# Side-chain replacements in a minibinder against PilT

The target is the twitching motility protein PilT.

Target sequence: MVIVALDTNALMVPVELEIRIFEELELLLPSPEFVIPEPVLQELSSLKHGKGVASRAARVGLDLAKMRCKIIKTENAAADESFLELSYTSQIDYVVTNDLSLRDRLLGTGIPVVGVRGQNTLHIMEP

Starting binder sequence: NKEEAFLKIKEIASNFKRELKKLGNAEFLYVIVERSEDDDYVTWNITFYYLYDGKPKSSKAALRFRKKQ

The predicted pose of the binder on its target:
Amino acid sequence: MVIVALDTNALMVPVELEIRIFEELELLLPSPEFVIPEPVLQELSSLKHGKGVASRAARVGLDLAKMRCKIIKTENAAADESFLELSYTSQIDYVVTNDLSLRDRLLGTGIPVVGVRGQNTLHIMEP
Amino acid sequence: NKEEAFLKIKEIASNFKRELKKLGNAEFLYVIVERSEDDDYVTWNITFYYLYDGKPKSSKAALRFRKKQ
Repeated sequence: MVIVALDTNALMVPVELEIRIFEELELLLPSPEFVIPEPVLQELSSLKHGKGVASRAARVGLDLAKMRCKIIKTENAAADESFLELSYTSQIDYVVTNDLSLRDRLLGTGIPVVGVRGQNTLHIMEP
Repeated sequence: NKEEAFLKIKEIASNFKRELKKLGNAEFLYVIVERSEDDDYVTWNITFYYLYDGKPKSSKAALRFRKKQ
């Protein structure tokens, strides 16, 4: 069993790329359990109030977070910093993100990162 | 199964890093792991990225498991 944290954009992937992110993660990783830090929940809540595709993706992402993820409180209120906090405190094993800056910082803490590459497939990058 | 694959991937990666260190002019960067599946097999594709004499290089391995049995 591994603990997998998803960033805001990863939760919006099912609408934007038509990928079943949780089902694909279950194929890729050994017995994943999904979590999100509370700042990510707040970001989704904020994005859902707009118009267009991004707002619809955020609404779906928020519903998926409530159905599939545990919410973890963090001391940091910023989403990126909350992932780093969870890594440093050994509460997560993987982070799902395509944000290159967050990815590089997380790899620097010694944990692998899952991203979407090329042909809309999930790939694990391990330091 | 996935647990067996991850143990083997960890072993392969550890061995690769050890062999690179012996070269003296190589530096491990990261590994990319990717899963694919057809009707008969699950395949785990592994790509090692490293520097050799300061130049980027890659090397590939694969683990393949039969689905039926």

All structures and binding outcomes described here are computed predictions, not experimental measurements.

## 1. V31A and R35I

The V31A/R35I variant is predicted to bind far worse than the starting design, which remains the baseline. In the binder's first strand, Ala31 keeps the backbone hydrogen bond to target Glu126 but loses valine's packing there. Ile35 still meets target Leu28, but gives up arginine's packing against Leu27 and its hydrogen bond to that residue's backbone. Either replacement could account for the decline.

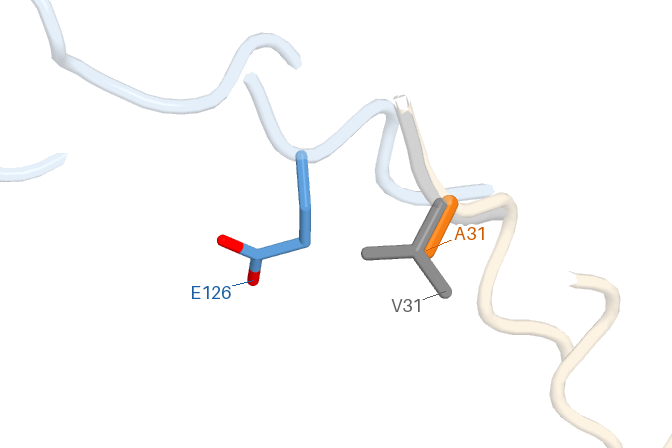
V31A beside target Glu126, with the old side chain in gray, the new one in orange and the target in blue. The close-ups each come from a single predicted structure, whose polar contacts are dashed; the discussion ignores those that don't recur across predictions.

## 2. E3K

E3K is expected to leave binding as is. Glu3, in the binder's first helix, only grazes target Pro30, and Lys3 makes no lasting contact, so charge here seems to matter little. The baseline is unchanged.

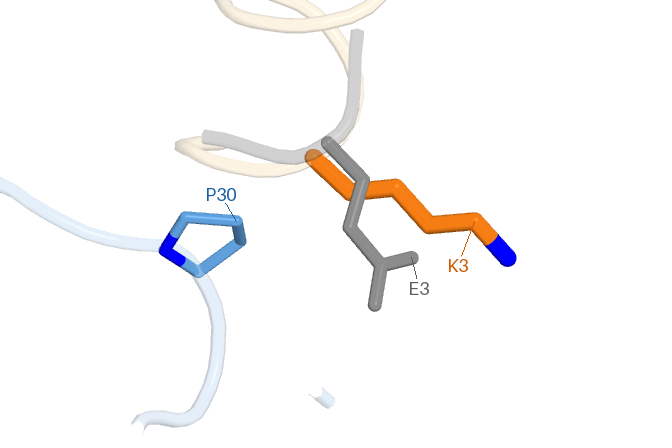
E3K and target Pro30.

## 3. E34Y

Assessed for binding to the target, the E34Y variant is predicted to bind less strongly than the baseline and is set aside. On the first strand, Tyr34 keeps glutamate's contact with target His123 and also reaches Thr121. Binder Arg35, however, loses its hydrogen bond to target Leu27 and its packing against Leu28, suggesting that the bulky ring unsettles its neighbour.

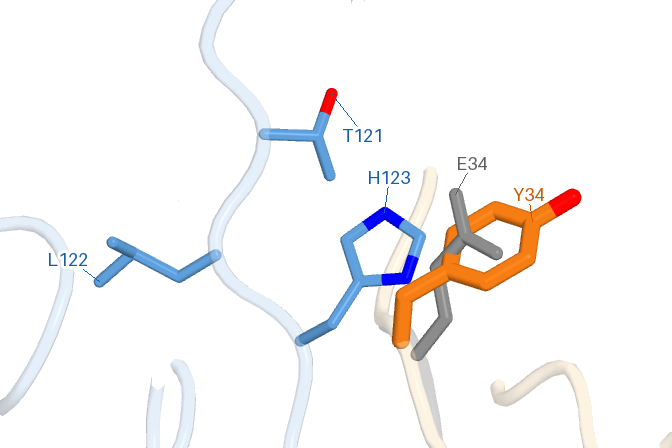
E34Y with target Thr121, Leu122 and His123.

## 4. F6Y and V31A

Computed against the baseline, F6Y with V31A is positive for binding, and both are carried forward. In the first helix, Phe6 lies against target Leu28, Leu29, Pro30 and Ile124; the more polar Tyr6 rests against Pro30 and Tyr94. Ala31 again keeps only its backbone bond to target Glu126, which now forms a salt bridge with binder Lys10. That charge pair may outweigh the lost packing, but neither replacement can be credited alone.

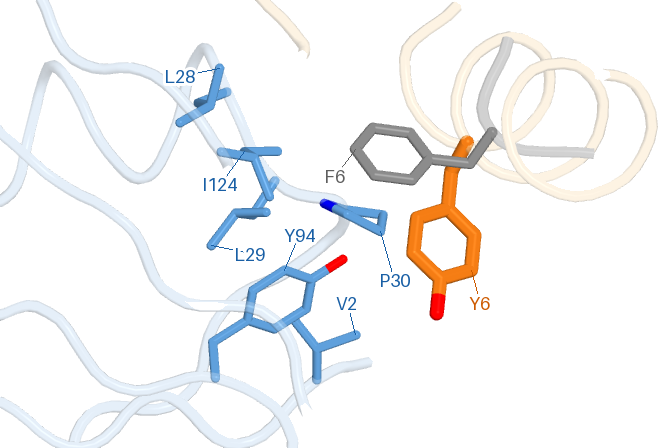
F6Y among target Val2, Leu28, Leu29, Pro30, Tyr94 and Ile124.

## 5. F28H and E34H

The F28H/E34H variant is predicted to bind worse and is not kept. On the first strand, His28 trades phenylalanine's packing against target Pro127 for a hydrogen bond to its backbone, while His34 preserves the contact with target His123. The cost may lie in losing the nonpolar ring, the negative charge or both.

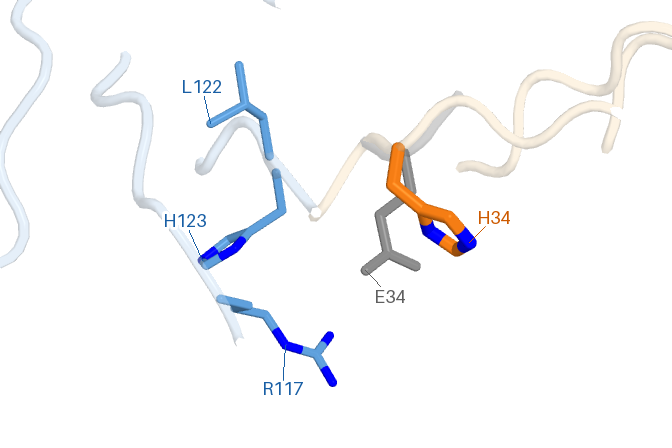
E34H with target Arg117, Leu122 and His123.

## 6. E3Y

E3Y is expected to make little difference to binding, and the baseline stands. Tyr3 settles against target Pro30, which glutamate only brushes. As with lysine, the result suggests a tolerant position at the edge of the interface.

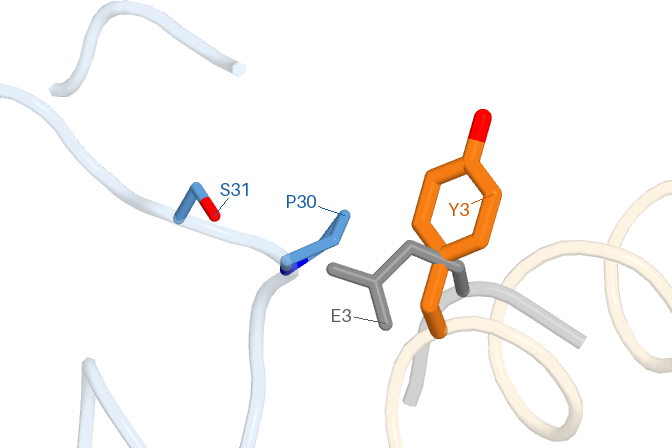
E3Y near target Pro30 and Ser31.

## 7. K17R and I32V

In modelled binding to the target, the K17R/I32V variant is weaker than the baseline, and it is dropped. Arg17, in the first helix, reproduces lysine's hydrogen bond to the backbone of target Pro127. On the first strand, Ile32 spans target His123 and Met125, whereas the shorter valine reaches only His123. This loss is a plausible cause, though the step does not isolate it.

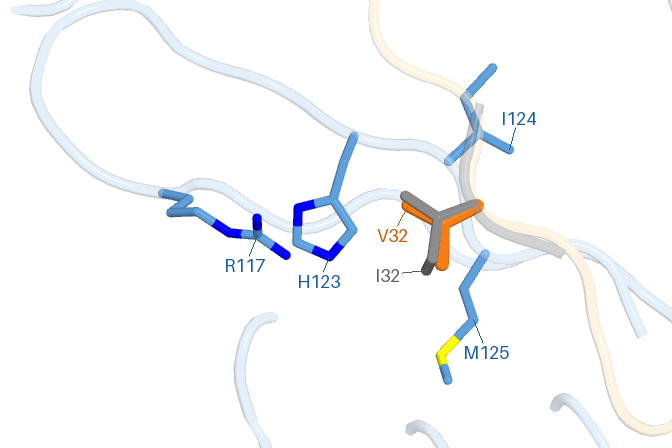
I32V with target Arg117, His123, Ile124 and Met125.

## 8. K2Q

The computed outcome of K2Q is positive for binding, and the variant becomes the baseline. At the start of the first helix, Gln2 keeps lysine's hydrogen bond to the backbone of target Glu26 but loses the one to Leu29. Its packing shifts from target Glu26 and Leu29 to Leu27 and Leu29, and binder Tyr6 gains contact with target Val2. The neutral amide may let this end of the helix sit more snugly.

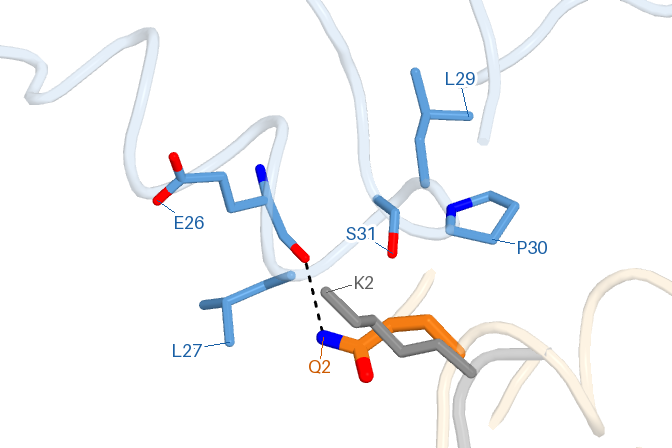
K2Q with target Glu26, Leu27, Leu29, Pro30 and Ser31.

## 9. I12T and K55I

The I12T/K55I variant is predicted to bind about as well as the baseline, which is retained. Neither binder position, 12 in the first helix or 55 in the third strand, holds a stable target contact before or after. A salt bridge appears between binder Glu34 and target Arg117 without evident net benefit.

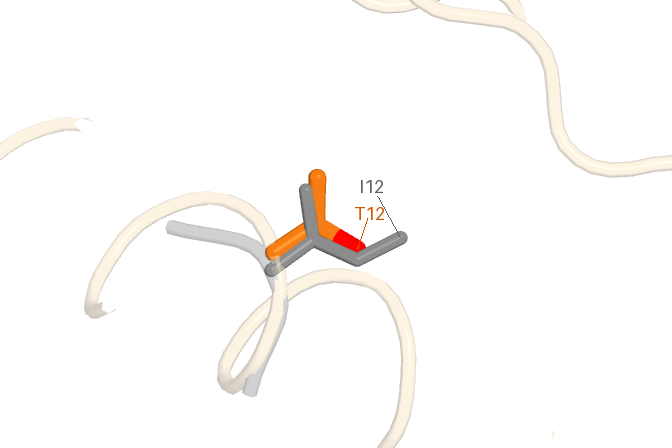
I12T, with no target residue near enough to draw.

## 10. Q2N and Y30W

Q2N with Y30W is expected to leave binding essentially unchanged, and neither is adopted. Asn2 hydrogen-bonds to the backbone of target Leu27 and Leu29 as well as Glu26, but loses glutamine's packing against Leu27. On the first strand, Trp30 covers target Met125 as tyrosine does, and binder Glu34 again pairs with target Arg117. Both replacements conserve side-chain character, which may explain the tolerance, although opposing effects could also cancel.

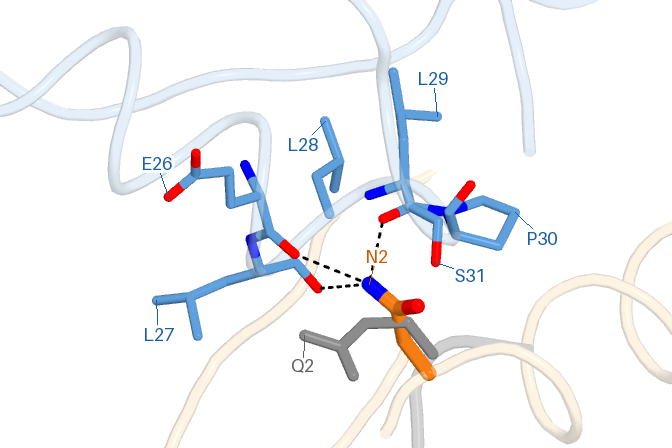
Q2N beside target residues Glu26 through Ser31.

## 11. I32A

When its binding is computed, the I32A variant holds the target far less strongly than the baseline, so Ile32 stays. Alanine loses the packing against target His123 and Met125 and only skims Ile124; binder Tyr6 also parts from target Val2. Consistent with the valine variant in step 7, this site appears to need enough nonpolar bulk to span both target side chains.

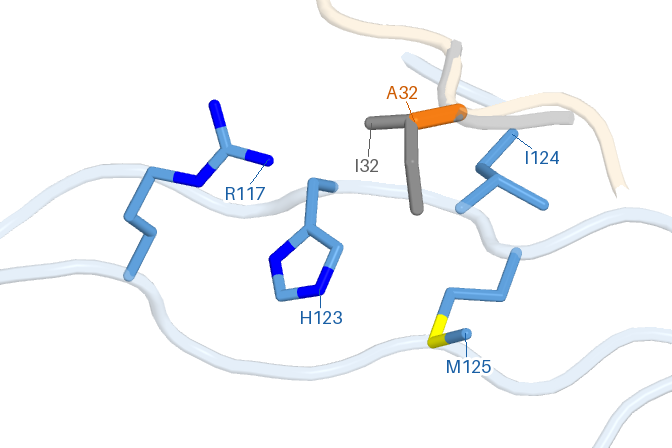
I32A with target Arg117, His123, Ile124 and Met125.

## 12. A31R

Computed against the baseline, A31R is negative for binding and is not kept. Arg31 retains the backbone bond to target Glu126 and adds both packing and a salt bridge there, while binder Glu34 pairs with target Arg117. However, binder Lys10 loses its own bridge to Glu126, binder Lys17 its hydrogen bond to target Pro127, and binder Tyr6 its contact with target Val2. Arginine seems to compete with Lys10, loosening the helix's hold.

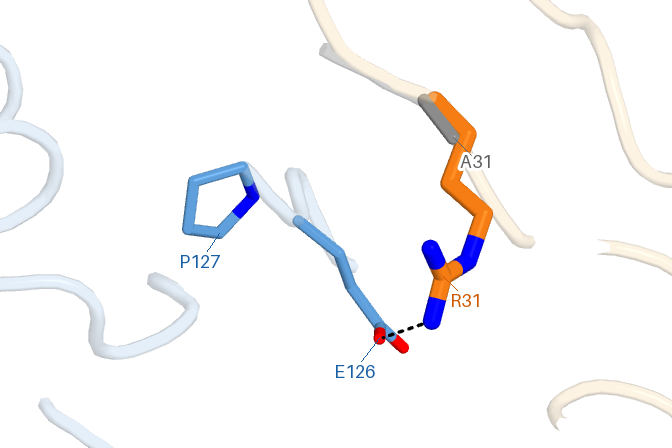
A31R with target Glu126 and Pro127.

## 13. K17I and E34L

The K17I/E34L variant is predicted to bind far worse and is discarded. In the baseline, binder Lys17 hydrogen-bonds to the backbone of target Pro127, and binder Glu34 lies against target His123. Isoleucine's side chain cannot donate such a bond, but the variant cannot be placed reliably on the target, so no new contacts are available to explain the loss.

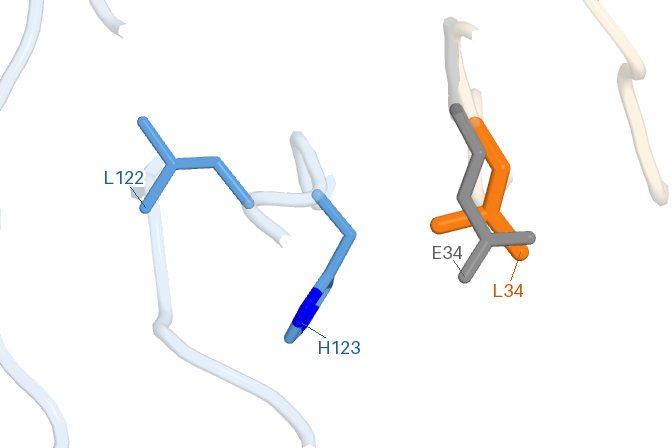
E34L overlaid on the earlier design's pose, with target Leu122 and His123.

## 14. A13I

A13I is expected to improve binding and joins the baseline. Ala13, in the first helix, has no persistent target contact, whereas isoleucine reaches target Glu126. The salt bridge from binder Glu34 to target Arg117 also forms. Since that bridge accompanies flat and negative outcomes too, the added packing is the likelier source of the gain.

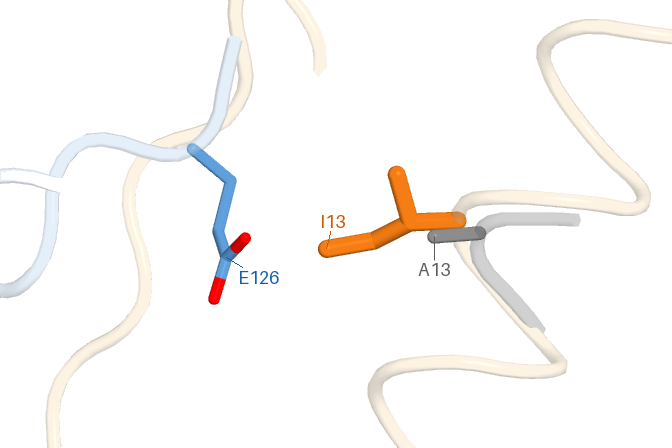
A13I and target Glu126.

## 15. K10L

Assessed against the target, the K10L variant is predicted to bind less strongly than the baseline, so Lys10 remains. Leucine replaces the salt bridge to target Glu126 with a glancing contact. Binder Gln2 gains hydrogen bonds to the backbone of target Leu27 and Leu29, and binder Tyr6 to target Tyr94, but they lose packing against target Pro30 and Val2, respectively. The new bonds apparently do not make up for the charge pair and lost packing.

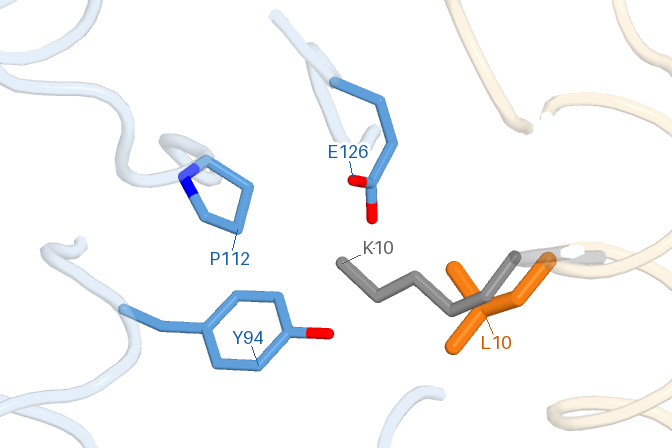
K10L with target Tyr94, Pro112 and Glu126.

## 16. V33N

The computed outcome of V33N is negative for binding, and valine is retained. On the first strand, Asn33 keeps the backbone hydrogen bond with target Ile124 but loses the packing against it. A polar amide is probably a poor partner for this aliphatic side chain, and asparagine generally suits strands less well than valine.

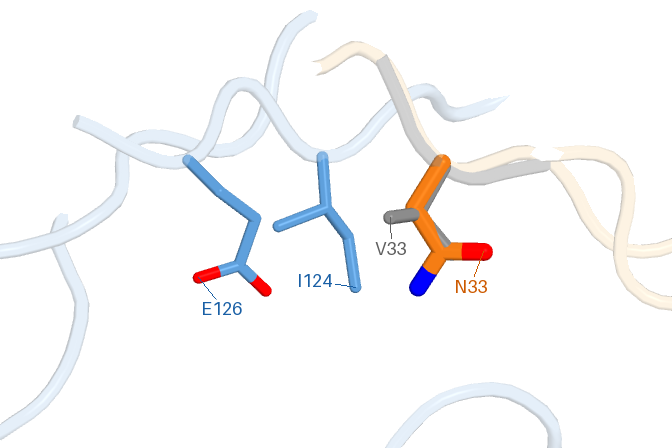
V33N with target Ile124 and Glu126.

## Final design and target preferences

The best design carries K2Q, F6Y, A13I and V31A. It is predicted to bind far better than the starting design, and its interface is modelled with confidence.

Final binder sequence: NQEEAYLKIKEIISNFKRELKKLGNAEFLYAIVERSEDDDYVTWNITFYYLYDGKPKSSKAALRFRKKQ

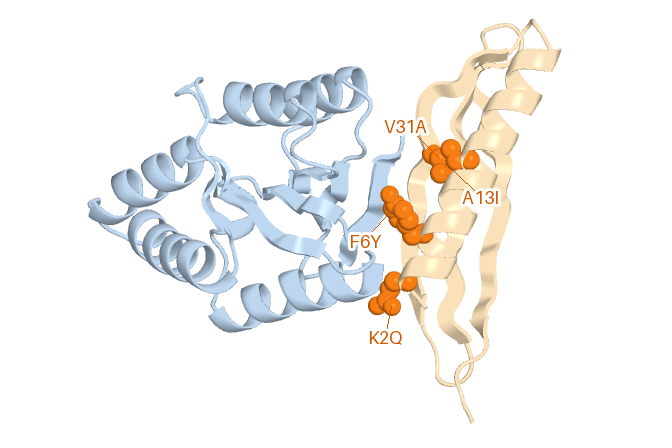
The whole final complex, with the target in pale blue, the binder in pale orange and side chains that differ from the start as orange spheres.

The predictions favor a binder strand that pairs with the target's backbone, binder position 31 with target Glu126 and position 33 with target Ile124. Nonpolar side chains support this pairing, most clearly binder Ile32 across target His123 and Met125, and binder Val33 against Ile124. Binder Phe28, Tyr30 and Trp44 set aromatic rings against target Pro127, Met125 and Leu28, respectively, and binder Arg35 meets target Leu27 and Leu28, although none of these is tested alone. Every variant that replaces binder Glu34, which finally pairs with target Arg117, fares worse.

On the binder's helix, the predictions favor a neutral amide at position 2 for the target backbone at Glu26, and a positive Lys10 and bulky nonpolar Ile13 around target Glu126. Binder Tyr6 lies against target Val2, Pro30 and Tyr94, and binder Lys17 bonds to target Pro127, while position 3 is permissive. The predictions disfavor shrinking binder Ile32, making position 33 polar, removing the charge at position 10, or placing a competing arginine at position 31.